The target was the acyl carrier protein from Rickettsiales.

Target sequence: MSENIEQKIIAPSVDTLKNDDVKALDRAKIEQKIIQIVAETLRIDETKISLGSKFGDDLAADSLDLVELMMAIEEAFKCDIPDTETKKISTVADAVDYVTKHLNS

Starting nanobody, numbered sequentially along the chain: QVQLVESGGGLVQAGGSLRLSCVVSGSTLSNVRVGWYRQAPGKQRELVAAILTGGTPYYVDSVKGRFTISKDNAKKTVYLQMNSLKPEDTADYFCNLKDYDRGRDPVWGQGTQVTVSS

Folding the sequences together gives this model.
């Protein structure tokens, strides 16, 4: 396990990355992408969006804004978010949790 | 000064059809959300149908299969084709436009009355 000293830090041989490390990177990328989609769809500065932001109370989204947002997320991640699940998604973190669960399951 | 003017309302018997029009001035219909809401006597205004910014139509369950929303970008007009009308559809119908780039408050028309008799 010493094929490359620099690579043992960031680019290991094929089998040294653990599933947890890969899933953490995938989640971080999902978080970043969802924040970008929220910002683009609602025309809000990304720096004003956090995982704890409530779409209605904090970001002033109405029910159709949420539909717009969920459709943008469905398109970006090629996943389905049924209307029944849309009603349960109230924070940015809720959207991240949903996408993470349905991409990794 | 975005302005919306609805027309096409009227009295119709149950089972009949009407087509509502909403003429928009002061904006294009590209990359905006447009929609129809209605308000029955003594009720709150409620969504009926919308065309989302990407062009996808959206309908509430009570009108799916009976109503069709469409738009003509060149004529700056939004349409609501209402078929198989029921007395429960009796309401003032309002056109609505939201341009996310011009602020987050939607613009409303003054409405057109639809009355569906038994």
């Amino acid at each position: 396990m010493s094929e490359n000293i620099e690579q043992k830090i960031i680019a290991p041989s094929v089998d040294t990355l653990k599933n947890d490390d890969v899933k953490a990177l995938d989640r971080a990328k999902i978080e970043q992408k969802i924040i970008q989609i929220v910002a683009e769809t609602l025309r809000i500065d990304e720096t004003k969006i956090s995982l704890g932001s409530k779409f209605g109370d904090d970001l002033a989204a109405d029910s159709l804004d949420l539909v717009e947002l969920m459709m943008a997320i469905e398109e970006a991640f090629k996943c389905d978010i049924p209307d029944t699940e849309t009603k349960k998604i109230s924070t940015v973190a809720d959207a991240v949790d949903y996408v993470t669960k349905h991409l990794n399951s | 000064q975005v302005q919306l003017v609805e027309s096409g309302g009227g009295l119709v018997q149950a089972g009949g059809s009407l087509r509502l029009s909403c003429v928009v001035s002061g904006s294009t219909l590209s990359n905006v959300r447009v929609g129809w809401y209605r308000q029955a006597p003594g009720k709150q205004r409620e969504l009926v149908a919308a065309i989302l910014t990407g062009g996808t139509p959206y309908y509430v369950d009570s009108v799916k299969g009976r109503f069709t929303i469409s738009k003509d970008n060149a004529k700056k007009t939004v349409y609501l084709q209402m078929n198989s009308l029921k007395p429960e559809d009796t309401a003032d119908y309002f056109c609505n436009l939201k341009d996310y780039d011009r602020g987050r408050d939607p613009v409303w028309g003054q409405g057109t009355q639809v009355t569906v008799s038994s």

All structures and effects on binding described here were computed from models, and none was measured.

The first step, V34M/T53P/Y58L, was predicted to be severely damaging. In the parent, the best design so far, T53 in CDR2 hydrogen-bonded to target E68 through both backbone and side chain, Y58 rested on target V67, and V34 had no steady contact. The variant could not be placed reliably. Proline has neither a backbone NH nor a hydroxyl, so it may have undone the hold on E68.

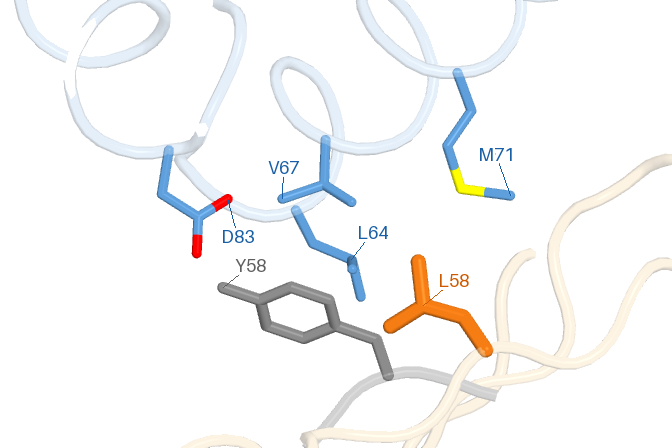
Y58L near target L64, V67, M71 and D83, with the old side chain gray, the new one orange and target residues blue. Throughout, dashed lines are the polar contacts of just the one model drawn; some don't hold up in repeat predictions, and the text doesn't count them.

Next came T53Y/G54R/Y100F, which was expected to be a stronger binder. Y53 kept the backbone bond to target E68 and packed against it. Where glycine had made no lasting contact, R54 reached target E68 and M71 and formed a salt bridge with E75, a plausible gain on an acidic surface. In CDR3, F100 lost tyrosine's hydrogen bond to target D65 but stayed against R43. The pose shifted, and this design became the parent.

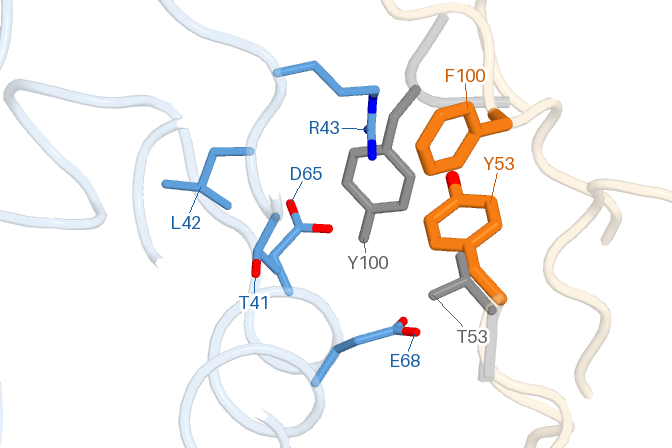
Y100F and T53Y with target T41, L42, R43, D65 and E68.

Y53R/R54P/P106E was predicted to be advantageous. R53 retained the backbone bond and packing at target E68, adding a salt bridge to it and a hydrogen bond to the backbone of target T41. As the pose moved again, the binder's R33 also paired with E68. These gains perhaps outweighed two apparent costs: P54 gave up arginine's contacts, and E106 put a negative charge near target D62. All three mutations were carried forward.

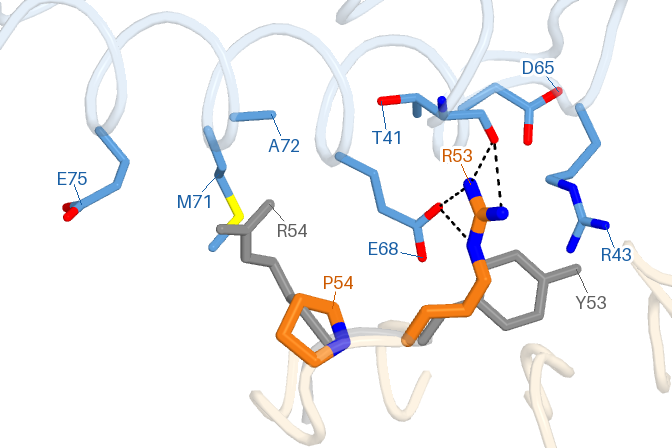
Y53R and R54P with target T41, R43, E68, M71 and E75.

L52K/Y58A/F100H was expected to hurt badly. In the parent, L52 lay against target E68 and M71, Y58 against L64 and V67, and F100 against R43 and D65. No dependable pose emerged for the variant. Putting a charge beside the target's hydrophobic patch while removing a ring that covered it was a likely cause.

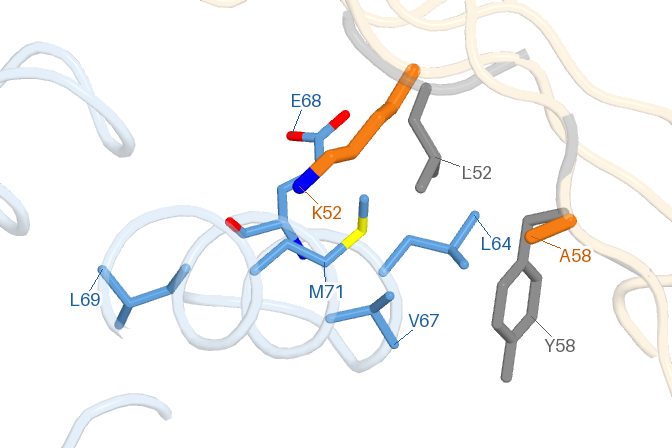
L52K and Y58A, laid onto the parent's pose, near target L64, V67, E68 and M71.

The CDR3 pair F100I/D101A was predicted to be very harmful. Isoleucine only grazed the target where the ring had packed on R43 and D65, and alanine could not replace the salt bridge from D101 to target R43. That arginine is a positive spot among the target's acids, and it seemed to need a partner.

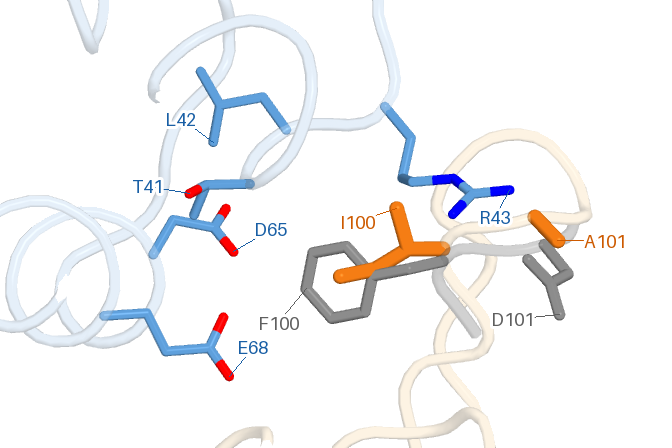
F100I and D101A with target T41, L42, R43, D65 and E68.

With L52F/R53K, the design was expected to be a much weaker binder. F52 touched more of the target than leucine had, adding L64 and V67. But K53 lost arginine's bonds to target T41 and E68, reaching instead for the backbone of E40 and approaching the like charge of R43. Keeping the positive charge was apparently not enough in this combination.

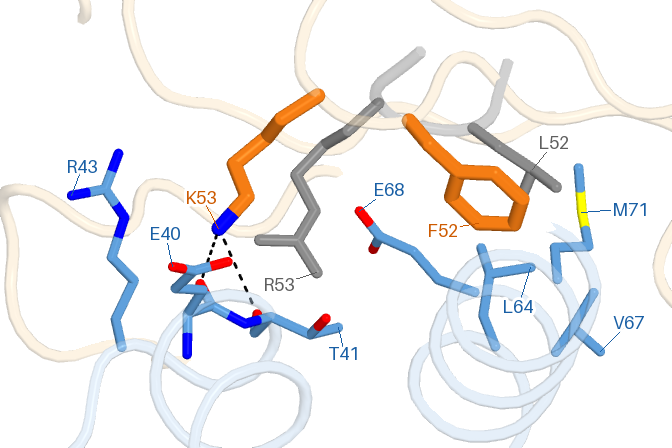
L52F and R53K with target E40, T41, R43, L64, E68 and M71.

L52I/D101F/R104I was predicted to be highly damaging. The parent's R104, in CDR3, hydrogen-bonded to the backbone of target L42, L59 and A60, which an isoleucine side chain cannot do. Phenylalanine removed the charge that paired with target R43, and isoleucine reshaped the packing residue at 52. The modelling gave no trustworthy complex, so the blame could not be divided.

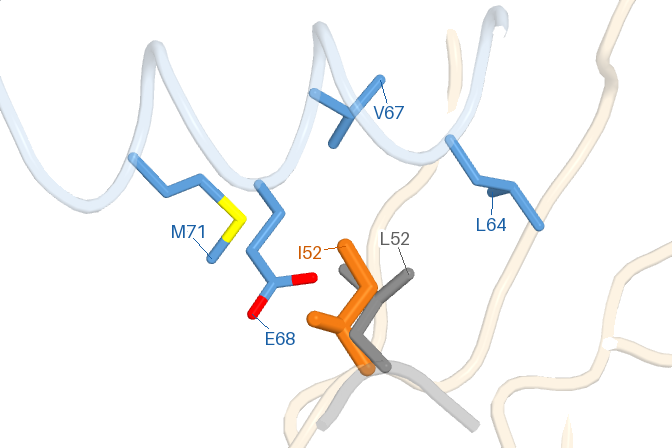
L52I near target L64, V67, E68 and M71.

R33S/K98N/D101Y was also expected to hurt greatly. R33 in CDR1 had formed salt bridges with target D62, D65 and E68, K98 in CDR3 with D62 and D65, and D101 with R43. All three became neutral, and no convincing pose remained, suggesting that complementary charges helped to position the nanobody.

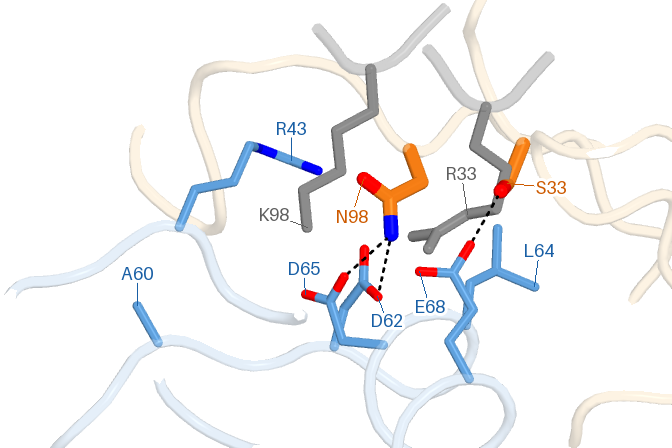
R33S and K98N near target D62, L64, D65 and E68.

For N31D/R53T/E106P, the prediction was a strongly harmful effect. D31 gained a salt bridge to target R43, which asparagine had only brushed, and P106 removed the like charge near target D62. However, T53 offered only hydrogen bonds to target E68, without arginine's charge or its reach to T41, and the binder's R33 lost D62. Two attractive local changes did not appear to cover those losses.

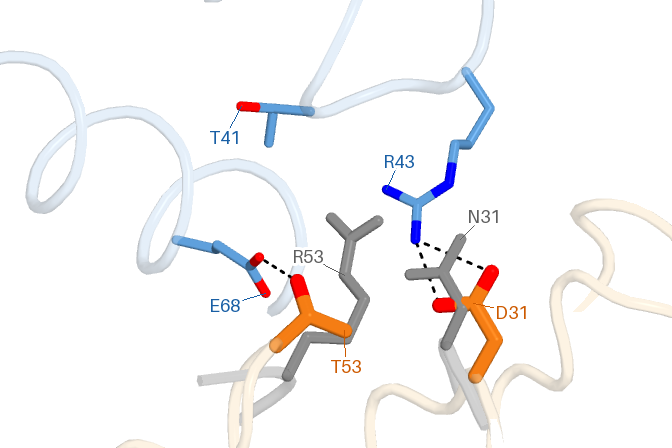
R53T and N31D with target T41, R43 and E68.

L52T/Y58N was expected to give a far weaker binder. T52 still touched target E68 but no longer M71, while N58 remained against L64 and V67. Small polar side chains probably covered this greasy patch poorly, even where contact persisted. Farther away, the binder's D101 lost its salt bridge to target R43.

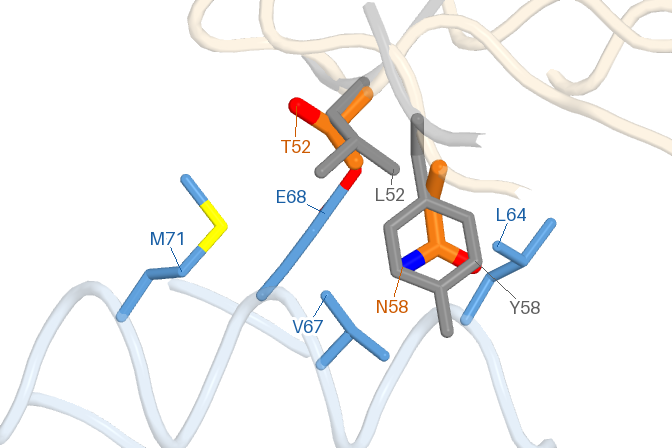
L52T and Y58N with target L64, V67, E68 and M71.

The step to R53T/K98L/F100Y was predicted to be very damaging. Threonine again kept only hydrogen bonds to target E68. L98 made no steady contact where lysine had bridged target D62 and D65, and Y100 packed on R43 but no longer on D65. Withdrawing two positive charges from an acidic face seemed the likeliest explanation.

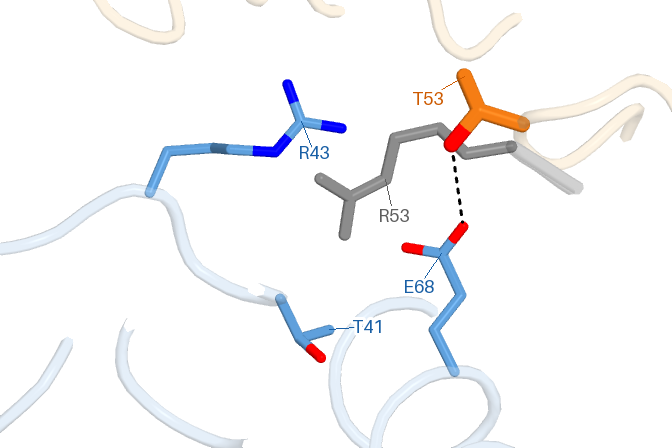
R53T with target T41, R43 and E68.

R33Q/R53S/E106H was expected to hurt substantially. Q33 hydrogen-bonded to target D65 and E68, S53 to R43 and E68, and H106 to D62, where glutamate had posed a like charge. Yet the salt bridges of both arginines were gone, and neutral hydrogen bonds appeared to be a poor substitute.

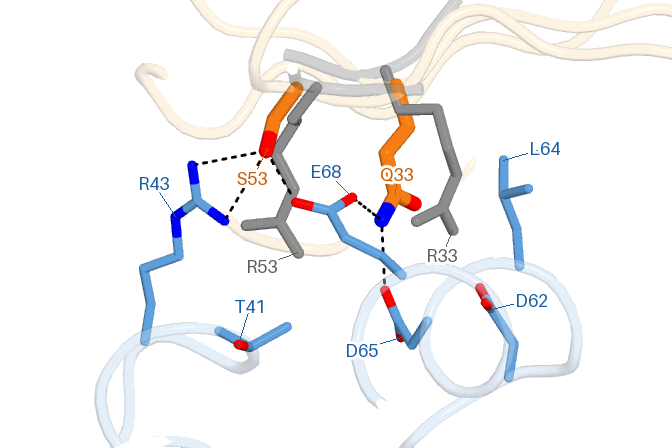
R33Q and R53S with target T41, R43, D62, D65 and E68.

R33V/A50D/L52Q was predicted to be extremely harmful. Valine removed the arginine that engaged three target acids, aspartate put a charge where A50 had skimmed target L64, and glutamine made the contact at M71 polar. Each could plausibly have contributed, and the variant found no reliable placement.

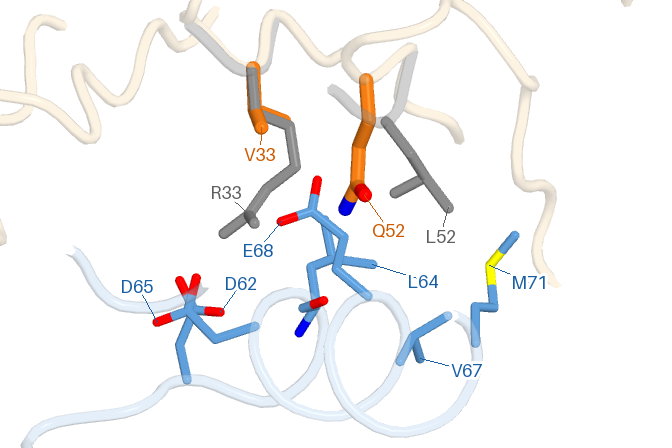
L52Q and R33V, laid onto the parent's pose, near target D62, L64, D65, E68 and M71.

N31V/L52F/Y58F was expected to be a much weaker binder. V31 lost asparagine's faint contact with target R43, F52 spread onto L64 and V67 but left M71, and F58 kept only V67. The binder's R53 lost its backbone bond to target E68 and moved near R43. Both designs with F52 thus displaced residue 53, hinting that the ring was too bulky.

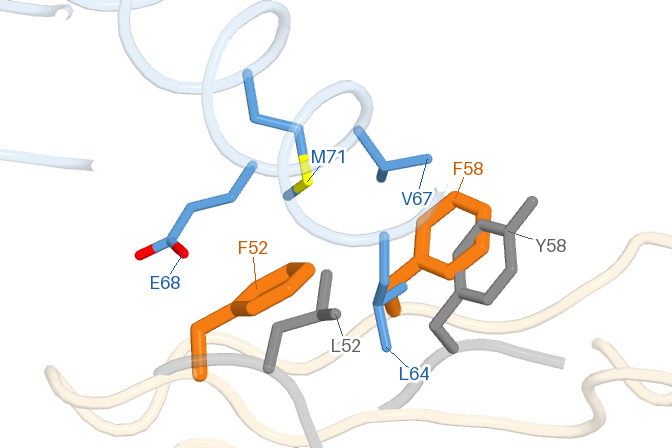
L52F and Y58F with target L64, V67, E68 and M71.

Y58D/F100Y/R104L was predicted to be severely damaging. Aspartate replaced the ring over target L64 and V67, leucine removed the side chain that bonded to the target's loop backbone, and position 100 regained a hydroxyl. With no credible pose to inspect, the first two were suspects on chemical grounds only.

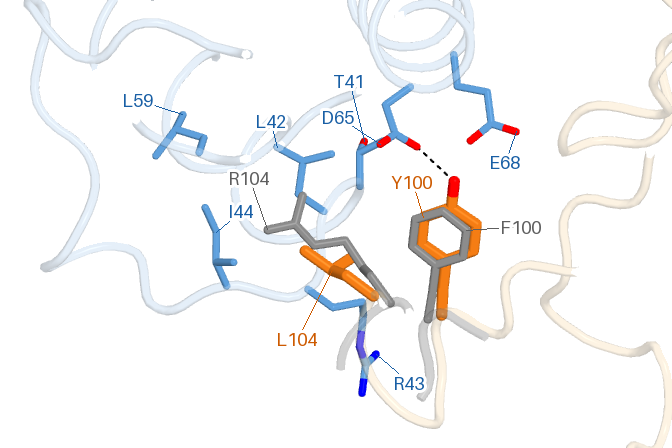
R104L and F100Y near target L42, R43, L59 and D65.

V34M/F100Y was expected to help. Y100 kept the packing on target D65 and added a hydrogen bond to it, though it no longer packed on R43. M34, like valine, made no steady target contact, so any effect was presumably indirect. The binder's L52 traded target M71 for L64, and R33 let go of E68. The hydroxyl may have supplied the gain, but neither mutation was tested alone. This became the parent, suggesting that their companions had been the trouble in earlier steps.

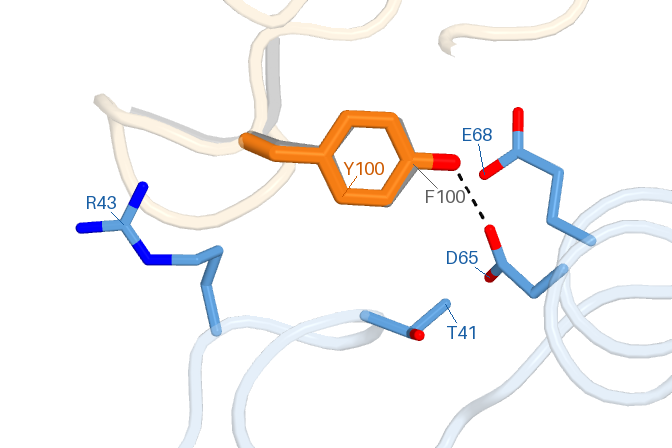
F100Y with target T41, R43, D65 and E68.

A50Q/R104W was predicted to be very harmful. Q50 packed on target L64 more fully than alanine had, while the binder's L52 moved off it. W104 still touched target L42 but lost all of arginine's backbone hydrogen bonds. That site seemed to favor a slender donor that could reach several carbonyls over a bulky ring.

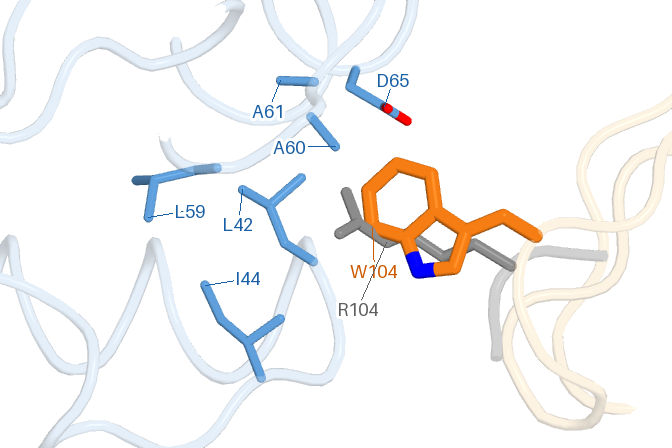
R104W with target L42, I44, L59, A60, A61 and D65.

R53S/Y58V/K98H was expected to hurt severely. Serine lacked arginine's reach and charge at target T41 and E68, valine offered less surface to L64 and V67, and the mostly neutral histidine was an unlikely replacement for lysine at D62 and D65. The complex could not be modelled with confidence.

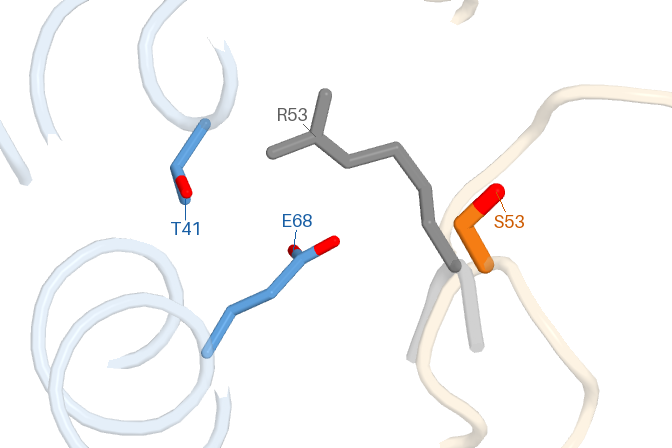
R53S near target T41 and E68.

L52R/R53P/Y58L was expected to be a far weaker binder. It put a charge where leucine had met target L64 and E68, removed the donors that held T41 and E68, and took the ring off L64 and V67. No reliable pose resulted, and these explanations remained chemical guesses.

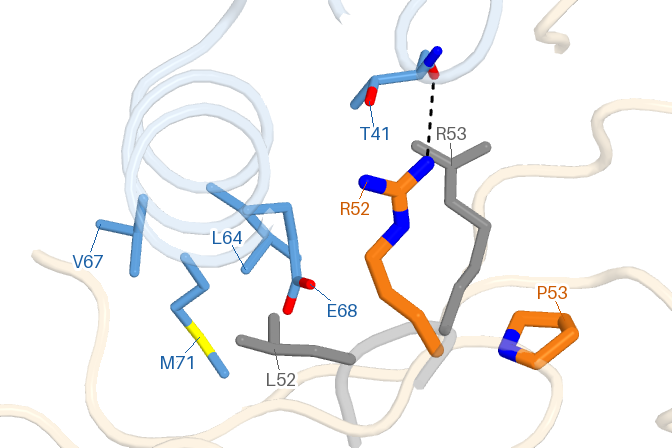
L52R and R53P near target T41, L64, V67, E68 and M71.

The best design overall came from the V34M/F100Y step. It differed from the start by V34M/T53R/G54P/P106E, had a confidently modelled interface, and was expected to be a much stronger binder.

Its sequence: QVQLVESGGGLVQAGGSLRLSCVVSGSTLSNVRMGWYRQAPGKQRELVAAILRPGTPYYVDSVKGRFTISKDNAKKTVYLQMNSLKPEDTADYFCNLKDYDRGRDEVWGQGTQVTVSS

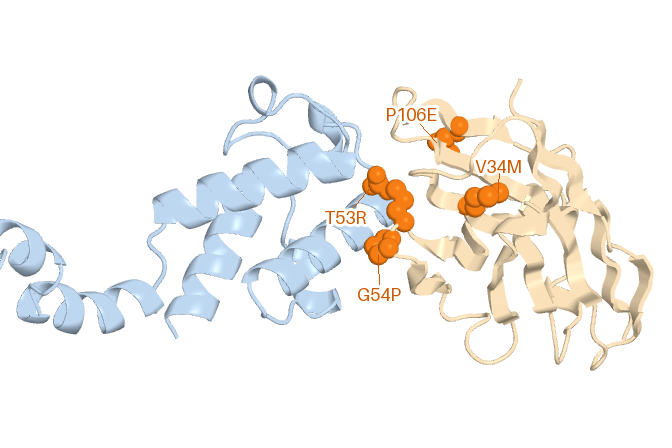
The whole final complex, with the target pale blue, the binder pale orange and side chains that differ from the start as orange spheres.

For this target, the predictions favored positive side chains facing its acids: the binder's R33 and K98 at D62 and D65, and R53 at E68, with a reach to the T41 backbone. They favored tyrosine at binder position 100 against target D65, aspartate at 101 opposite target R43, and arginine at 104 to bond with the backbone of target L42, L59 and A60. Beside these polar contacts, the target's L64, V67 and M71 were best covered by the binder's L47, L52, T56 and Y58.

The predictions disfavored neutralizing those charges, putting proline at 53, making 52 polar or bulkier, and shrinking Y58. Because mutations always came in groups, these preferences were inferences, but extra contacts elsewhere repeatedly failed to make up for disturbing this core.